# Reshaping a minibinder against a COQ10 START domain protein

The binder covers a largely hydrophobic surface of its target, a coenzyme Q-binding protein COQ10 START domain-containing protein. Strands, phenylalanine-rich loops and a helical stretch form the site, and the binder is a three-helix miniprotein of 74 residues.

Target sequence: MPRIELQTEIKAERNIVFDLSRSIDLHKISTEHTNEEAIAGKTSGLIGMNESVTWRAKHFGIYQNLTSKITEYDRPKYFADEMVKGAFKKFKHEHHFAELNGGTLMTDFFDYQSPFGIVGKIADKLFLKKYMTELLTERNRIVKQFAESERWKEVITE

Starting binder: SPSADALRFFLLMRAGMLEEMRRNSGDPELVRRLRAIVREIDAEAERVQARADGDDEEVQEAYERYMAYRRRIV

Computed backbone of the complex, before any changes:
Amino acid sequence: MPRIELQTEIKAERNIVFDLSRSIDLHKISTEHTNEEAIAGKTSGLIGMNESVTWRAKHFGIYQNLTSKITEYDRPKYFADEMVKGAFKKFKHEHHFAELNGGTLMTDFFDYQSPFGIVGKIADKLFLKKYMTELLTERNRIVKQFAESERWKEVITE
Amino acid sequence: SPSADALRFFLLMRAGMLEEMRRNSGDPELVRRLRAIVREIDAEAERVQARADGDDEEVQEAYERYMAYRRRIV
């Protein structure tokens, strides 16, 4: 099962980084290039424990739907979301937030399993892990940008 | 349905492989390997369809979408 691990140092308090990472509104901003839309469930605001959202996104010219749900939650240290319905066999995205030098060290673990067989393993080795890593890296760049500026106020109102 | 979800994944992977071939058109060996994978994806999609109950509307819809994409060869 492939695992993507990213670490991002963010010069902002942990509560802000945590809440930005679960903002539906920020996710829409961070994925504009894939035309991602929240079409069901929690479609705006800050997603919390046991809430789900259905995303419609365009990848390689193909629209696909993905429904994920927050399954683990310990604010401001940790949360995880898991796929309920989508093209993967399964995935789980863990978000860890630790205090570091007056800021936050954000660590992402993204575990996923492709549907069946050698085809899934070859496709994953050749491009899928790289593509997913690029998507997550861009998402994390935007979280950092908002957290380290006044822009977090645009998506966290209380 | 797991079978319909697999077909949706295969469509996404097929599209991704074609894009990768386009981006790497100057590397004939890589293009050849990617083309072979596309043929394997197509073969697996046919197997999933063949194993499905003919009344499984979700699988039929996913397969028709897969074939429609495949038939848009231009």

All structures here are modeled, so every effect on binding is a prediction, not a measurement. Each step applies swaps to the current lead, the best design so far.

## Step 1: I37Y

Binder Ile37, in helix 2, rests on target Ile122 and Leu126. The binder bearing I37Y is predicted to outperform the starting design and becomes the current lead. Tyrosine keeps both contacts, while binder Phe9 and Met13 reach target Gly120 and Val119, respectively. The larger ring may seat the binder more snugly on this nonpolar helix.

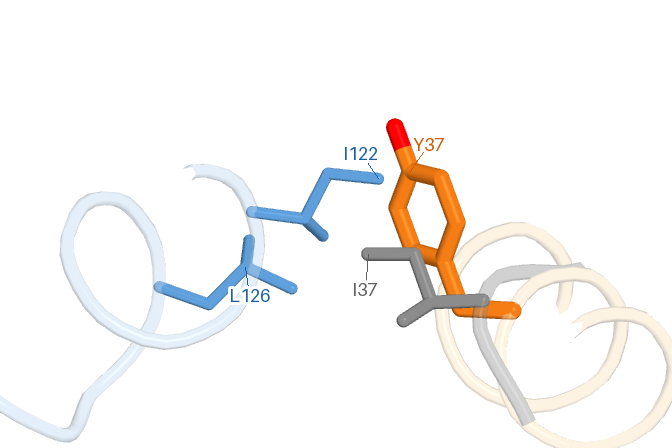
I37Y, with the old side chain gray, the new one orange, and target Ile122 and Leu126 blue. The close-ups each come from a single predicted structure, whose polar contacts are dashed; the discussion ignores those that don't recur across predictions.

## Step 2: R65N and Y69E

In binder helix 3, Arg65 hydrogen-bonds to the backbone of target Tyr63, while Tyr69 bonds to that of Gly61 and touches Ile62. With these swaps, the target should find the binder a tighter partner, so both are kept. Both bonds disappear, but Glu69 still touches Ile62 and binder Arg72 takes over the Gly61 bond, which may partly compensate.

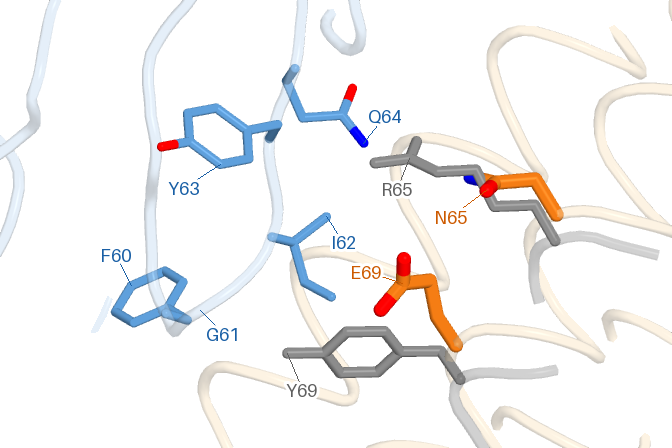
Y69E and R65N beside target Gly61, Ile62 and Tyr63.

## Step 3: R8I, F9W and Y37L

In binder helix 1, Arg8 lies near the like-charged target Lys85, and Phe9 nestles among target Ala87, Phe88, Ser114, Pro115, Gly120 and Leu128. Binder Tyr37 covers Ile122 and Leu126. Following the swaps, modeled binding is weaker, and the lead stands. Trp9 gains target Phe116 but loses Phe88, Gly120 and Leu128, and binder Glu58 loses its salt bridge to Lys85. These losses may outweigh the relief of charge repulsion.

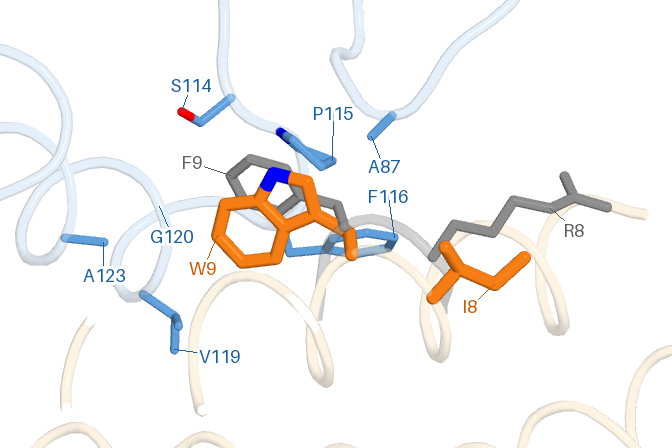
F9W and R8I with target Ala87, Pro115 and Phe116.

## Step 4: A6M, R8L and F10Y

Binder Ala6 grazes target Pro115, Arg8 sits near Lys85, and Phe10 lies on Phe116 and Val119. Relative to the current lead, predicted binding deteriorates, and the swaps are dropped. Leu8 finds target Gln64 and Ala87, but Met6 adds little and Tyr10 loses Phe116. Its hydroxyl may suit that oily patch poorly.

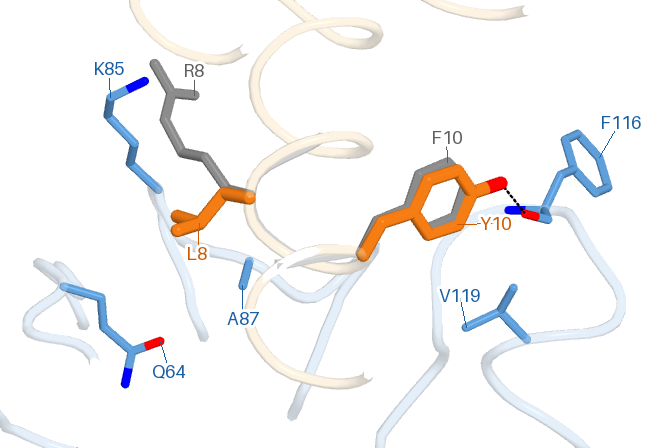
R8L and F10Y with target Gln64, Ala87, Phe116 and Val119.

## Step 5: F9V, F10M and G16W

Binder Phe9 and Phe10 cover the target's surface around Pro115 and Phe116, while Gly16 skims Phe60 and Phe127. With these swaps, the binder is expected to bind far less tightly, and the lead stays. No reliable pose emerges. Removing two aromatic rings or adding bulk at the glycine could each be responsible.

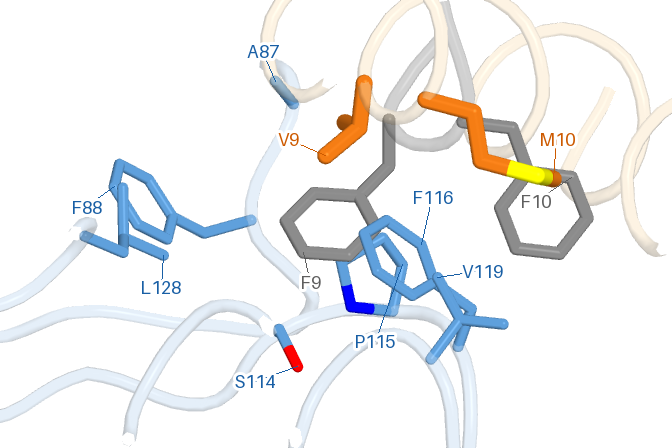
F9V and F10M with target Phe88, Pro115 and Phe116.

## Step 6: D5W, F10Y, G16W and R72Y

Binder Asp5 forms a salt bridge with target Lys85, Phe10 contacts Phe116 and Val119, Gly16 skims Phe60 and Phe127, and Arg72 bonds to Gly61. The variant is predicted to fall far short of the current lead and is discarded. Its placement is uncertain, but lost polar partners and crowding by Trp16 are plausible causes.

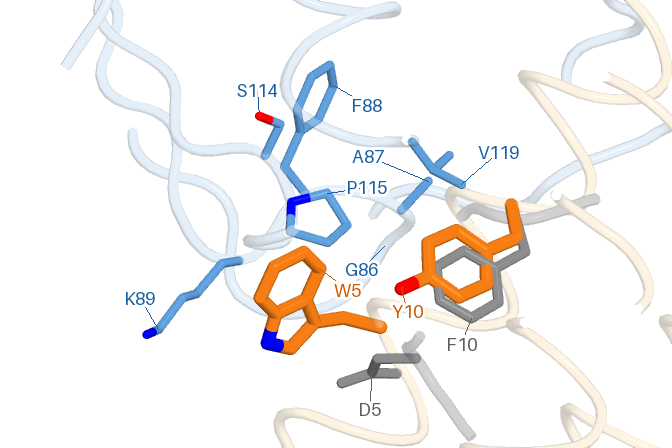
D5W and F10Y with target Ala87, Phe88 and Pro115.

## Step 7: A15Q and N65R

Binder Ala15 sits against target Phe60 and Ile62, while Asn65 has no stable partner. The target is expected to find this variant a much looser partner, so neither swap is kept. The complex cannot be modeled confidently. Since earlier designs accommodated Arg65, suspicion falls on glutamine, which is long and polar for this nonpolar spot.

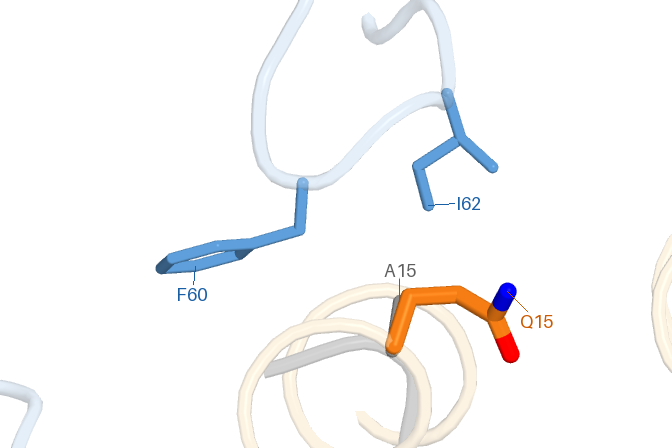
A15Q beside target Phe60 and Ile62.

## Step 8: F9W and L34H

Binder Phe9 occupies the target's Phe88 and Pro115 patch, and Leu34, in helix 2, brushes Leu126. Following the swaps, computed binding is much weaker, and the lead holds. Trp9 retains the old contacts except Gly120, His34 settles on Leu126, and binder Arg72 loses its backbone bond. These modest changes do not explain so large a drop.

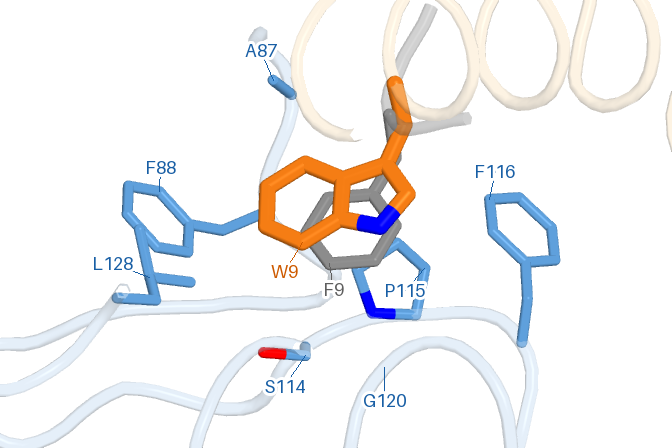
F9W among target Ala87, Phe88, Pro115 and Leu128.

## Step 9: L11I and M13R

Binder Leu11 touches target Ile62, and Met13 lies among Val119, Ala123, Phe127 and Leu128. Against the current lead, predicted binding deteriorates sharply, and the pair is set aside. There is no dependable pose. Placing arginine's charge among hydrophobic side chains is a likely cost, though isoleucine may contribute.

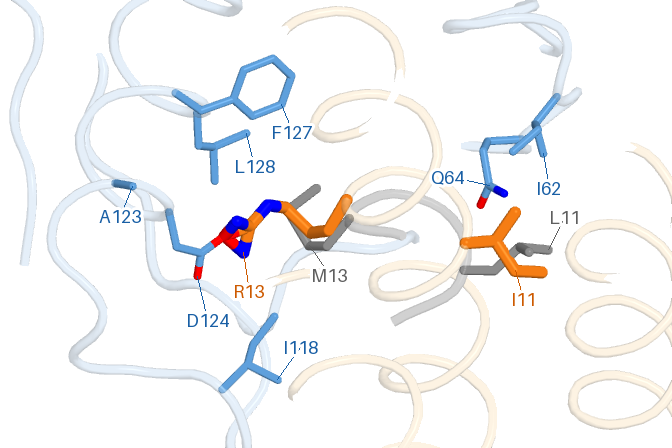
M13R and L11I with target Ile62, Ala123, Phe127 and Leu128.

## Step 10: D5Y and E58Y

Binder Asp5 and Glu58, from helices 1 and 3, both form salt bridges with target Lys85. With two tyrosines, the binder is expected to bind far less tightly, so the acids stay. Tyr5 leans on the lysine, and Tyr58 makes no lasting contact. Packing apparently cannot replace the charge pairing.

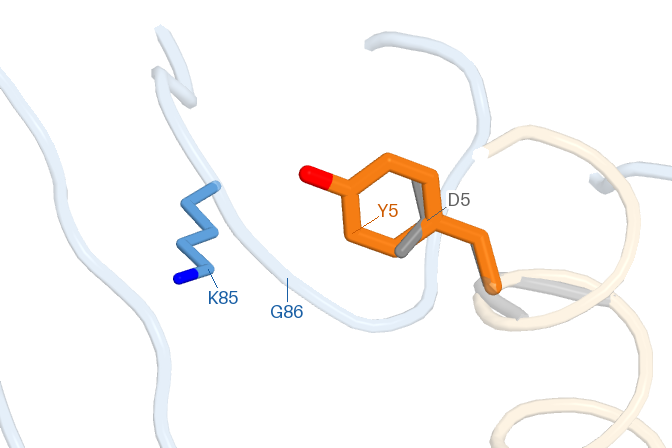
D5Y beside target Lys85 and Gly86.

## Step 11: F9W, M17S and V59A

Binder Phe9 fills the target's Phe88 and Pro115 patch, Met17 touches Ala123 and Phe127, and binder Val59 has no regular target contact. The variant outperforms the current lead in the prediction and replaces it.

The pose shifts, and Trp9 trades Phe88, Gly120 and Leu128 for Phe116. Binder Arg23 pairs with target Glu134, and binder Arg33 and Leu34 meet Leu126, although the Glu58 bridge is lost. Given steps 3 and 8, tryptophan's value probably depends on its neighbors, and the smaller Ser17 may let the binder resettle.

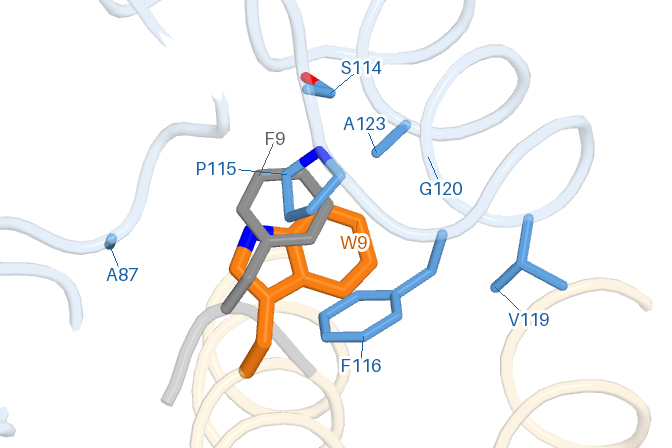
F9W with target Ala87, Ser114, Pro115 and Phe116.

## Step 12: E19M, L34H and N65R

Binder Glu19 lies on target Phe60, Leu34 lies on Leu126, and Asn65 is unengaged. The target is predicted to find this binder a tighter partner, and all three swaps carry forward. Met19 keeps Phe60, probably suiting its ring better than a charge does. His34 spans Leu126 and Phe127, while Arg65 only grazes Ile62. Trp9 and His34, the pair from step 8, thus appear compatible in this background.

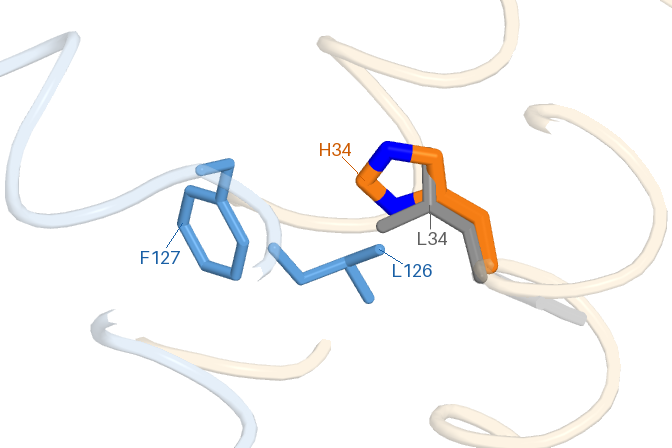
L34H beside target Leu126 and Phe127.

## Step 13: F10P, L11I, A15L and G16L

Binder Phe10 and Leu11 contact target Phe116 and Ile62, respectively, while Ala15 and Gly16 lie just within reach of Phe60. Following the swaps, predicted binding is far weaker, and the lead is unchanged. No trustworthy pose results. Proline may break helix 1, and the new leucines may crowd the target.

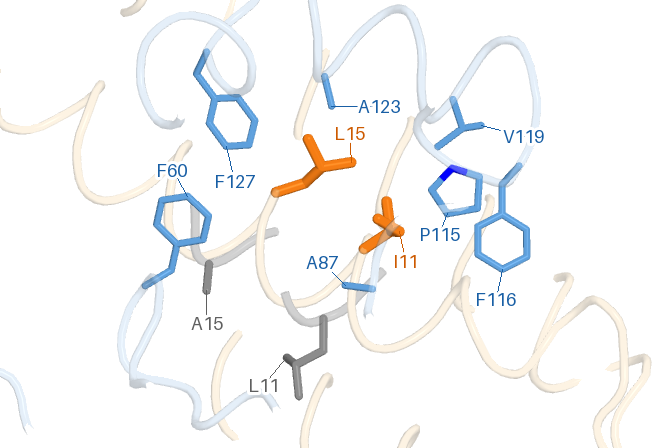
A15L and L11I, with the variant laid onto the earlier design's pose, shown with target Phe60, Phe116 and Phe127.

## Step 14: F10L, R33A, Y37L and Y63I

Binder Phe10 touches target Phe116, and Arg33 touches Leu126. Binder Tyr37 now lies along the target helix and bonds to the Val119 backbone, while the binder's own Tyr63 has no steady partner. Relative to the current lead, computed binding improves, and all four are adopted.

Leu10 and Ala33 keep their partners, Leu37 covers Ile122, Ala123 and Leu126, and binder Trp9 gains Phe88. Smaller aliphatic side chains may fit this pose better, though no swap can be credited alone.

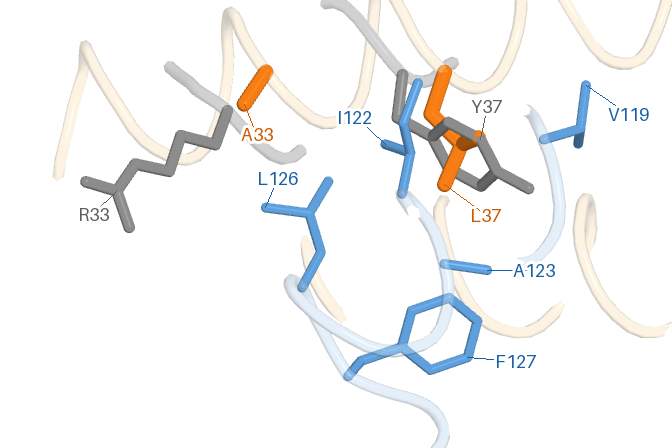
Y37L and R33A against target Ile122, Ala123 and Leu126.

## Step 15: A6L, L30V and E40Y

Binder Ala6 rests on target Phe116, while Leu30 and Glu40, in helix 2, brush Leu126 and Val119. With these swaps, the binder is expected to bind much less tightly, and none is kept. Tyr40 gains target Ile118 and Val119, but binder positions 6 and 10 loosen from Phe116 and Trp9 loses Phe88. The bulkier Leu6 may disturb this cluster.

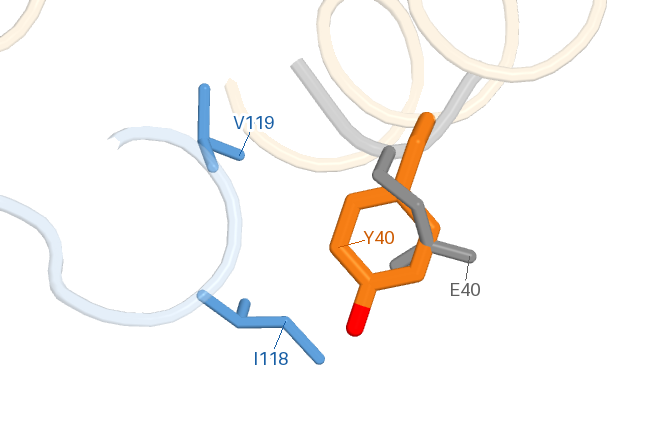
E40Y beside target Ile118 and Val119.

## Step 16: A6S, L30A and L37P

Binder Ala6 meets target Phe116, Leu30 skims Leu126, and Leu37 covers Ile122, Ala123 and Leu126. The variant is predicted to underperform the current lead and is dropped. Ser6 holds Phe116, but Pro37 loses Ala123, and binder Ala33 and His34 lose Leu126 and Phe127, respectively. Proline probably distorts helix 2.

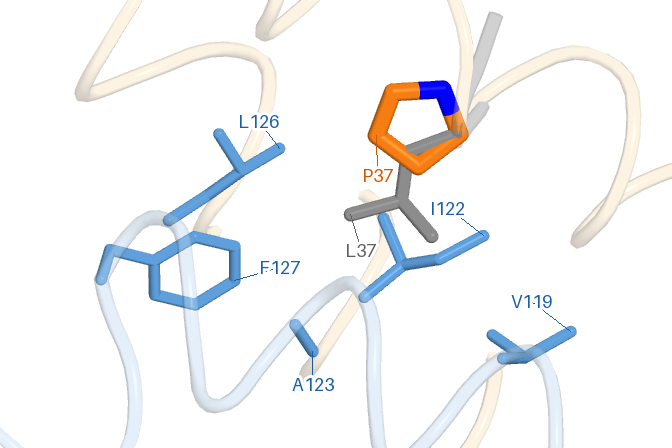
L37P with target Ile122, Ala123 and Leu126.

## Step 17: L11Y, G16D, L30K and E44Q

Binder Leu11 and Glu44 contact target Ile62 and Phe116, respectively, while Gly16 grazes Phe60 and Phe127 and Leu30 grazes Leu126. The target is expected to find this a far looser partner, so the lead remains. The binder shifts, and none of the new residues holds a contact. Charges facing hydrophobic surface may be partly responsible.

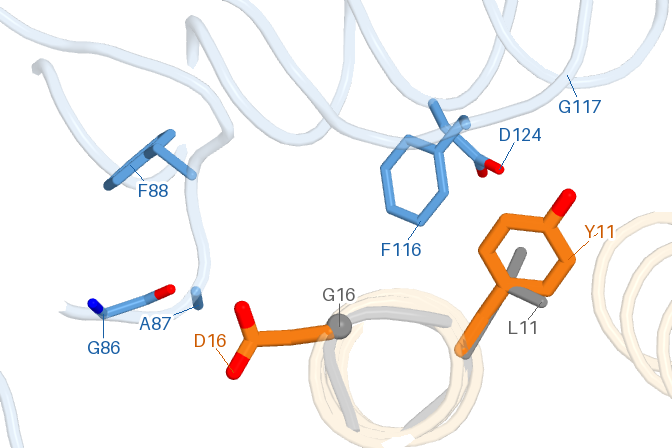
G16D and L11Y, with the old binder laid onto the new pose, shown with target Phe88, Phe116 and Asp124.

## Step 18: L12N and R65S

Binder Leu12 lies against target Ile62 and Gln64, and Arg65 again bonds to the backbone of target Tyr63. Following the swaps, the binder is modeled to bind more weakly, and both are rejected. Asn12 keeps its neighbors and adds a hydrogen bond to Gln64, while Ser65 loses contact. The new bond may not repay the cost of burying a polar amide.

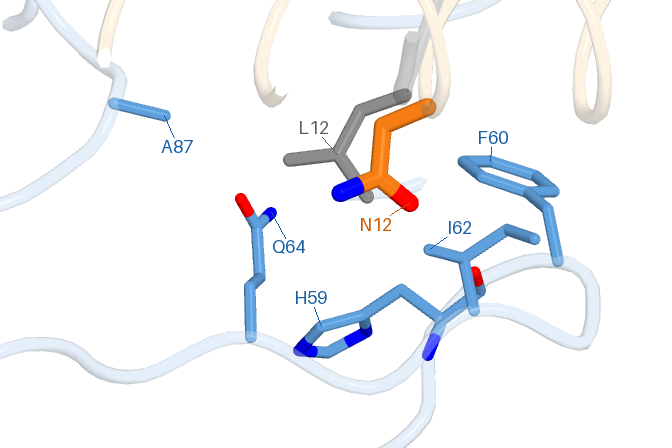
L12N beside target Ile62 and Gln64.

## Step 19: R8K, L12V, A33V and L37G

Binder Arg8 touches target Gln64, Leu12 touches Ile62 and Gln64, and Ala33 and Leu37 cover the helix around Leu126. Compared with the current lead, predicted binding deteriorates, and the swaps are left out. In a shifted pose, Lys8 and Val12 meet Ile62, but Val33 and Gly37 scarcely reach the target and Trp9 loses Phe88 and Gly120. Glycine plausibly costs both packing and helix stability.

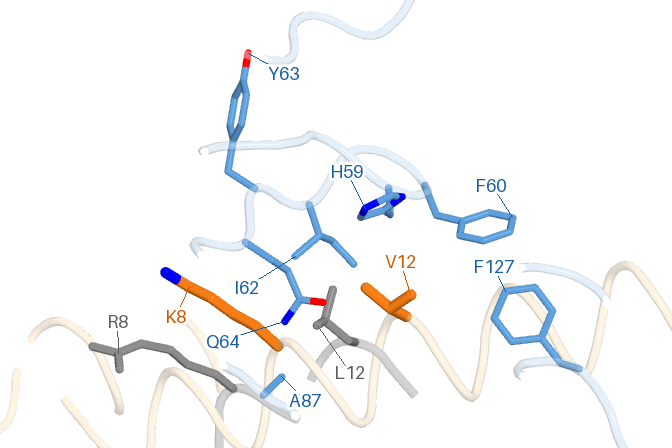
L12V and R8K with target His59, Phe60, Ile62 and Gln64.

## The resulting design

The best design is that of step 14, predicted to bind far better than the start, with a confidently modeled interface. It carries F9W, F10L, M17S, E19M, R33A, L34H, I37L, V59A, Y63I and Y69E, with Arg65 restored.

Final binder: SPSADALRWLLLMRAGSLMEMRRNSGDPELVRAHRALVREIDAEAERVQARADGDDEEAQEAIERYMAERRRIV

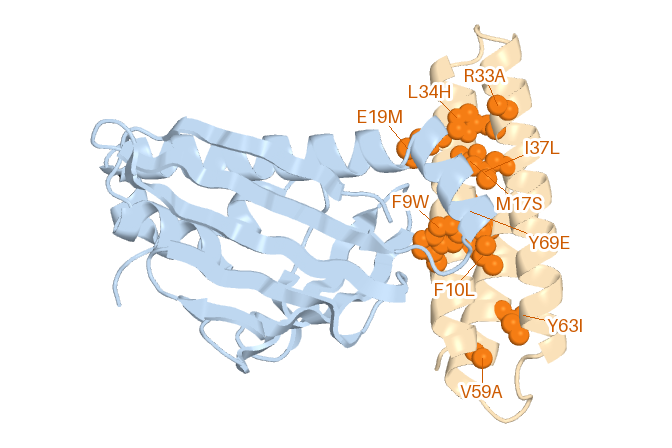
The whole final complex, with the target pale blue, the binder pale orange and side chains that differ from the start as orange spheres.

## What this target wants

The predictions favor a hydrophobic face on binder helix 1. An aromatic residue at position 9 covers the target loops around Phe88 and Pro115, with tryptophan favored only in some backgrounds. Ala6 and Leu10 meet target Phe116, Leu11 and Leu12 meet Ile62, and Met13 and Met19 meet Leu128 and Phe60, respectively.

On helix 2, the models favor a substantial side chain at position 37, leucine or tyrosine according to context, against target Ile122 and Leu126, with binder Ala33 and His34 alongside. Acids at binder positions 5 and 58 complement target Lys85.

The predictions disfavor removing both acids, enlarging binder Ala6, Ala15 or Gly16, replacing Leu11, putting polar or charged residues at positions 12 and 13, and introducing proline or glycine into the contact helices. These swaps were all tried in combination with others, so each individual preference remains an inference.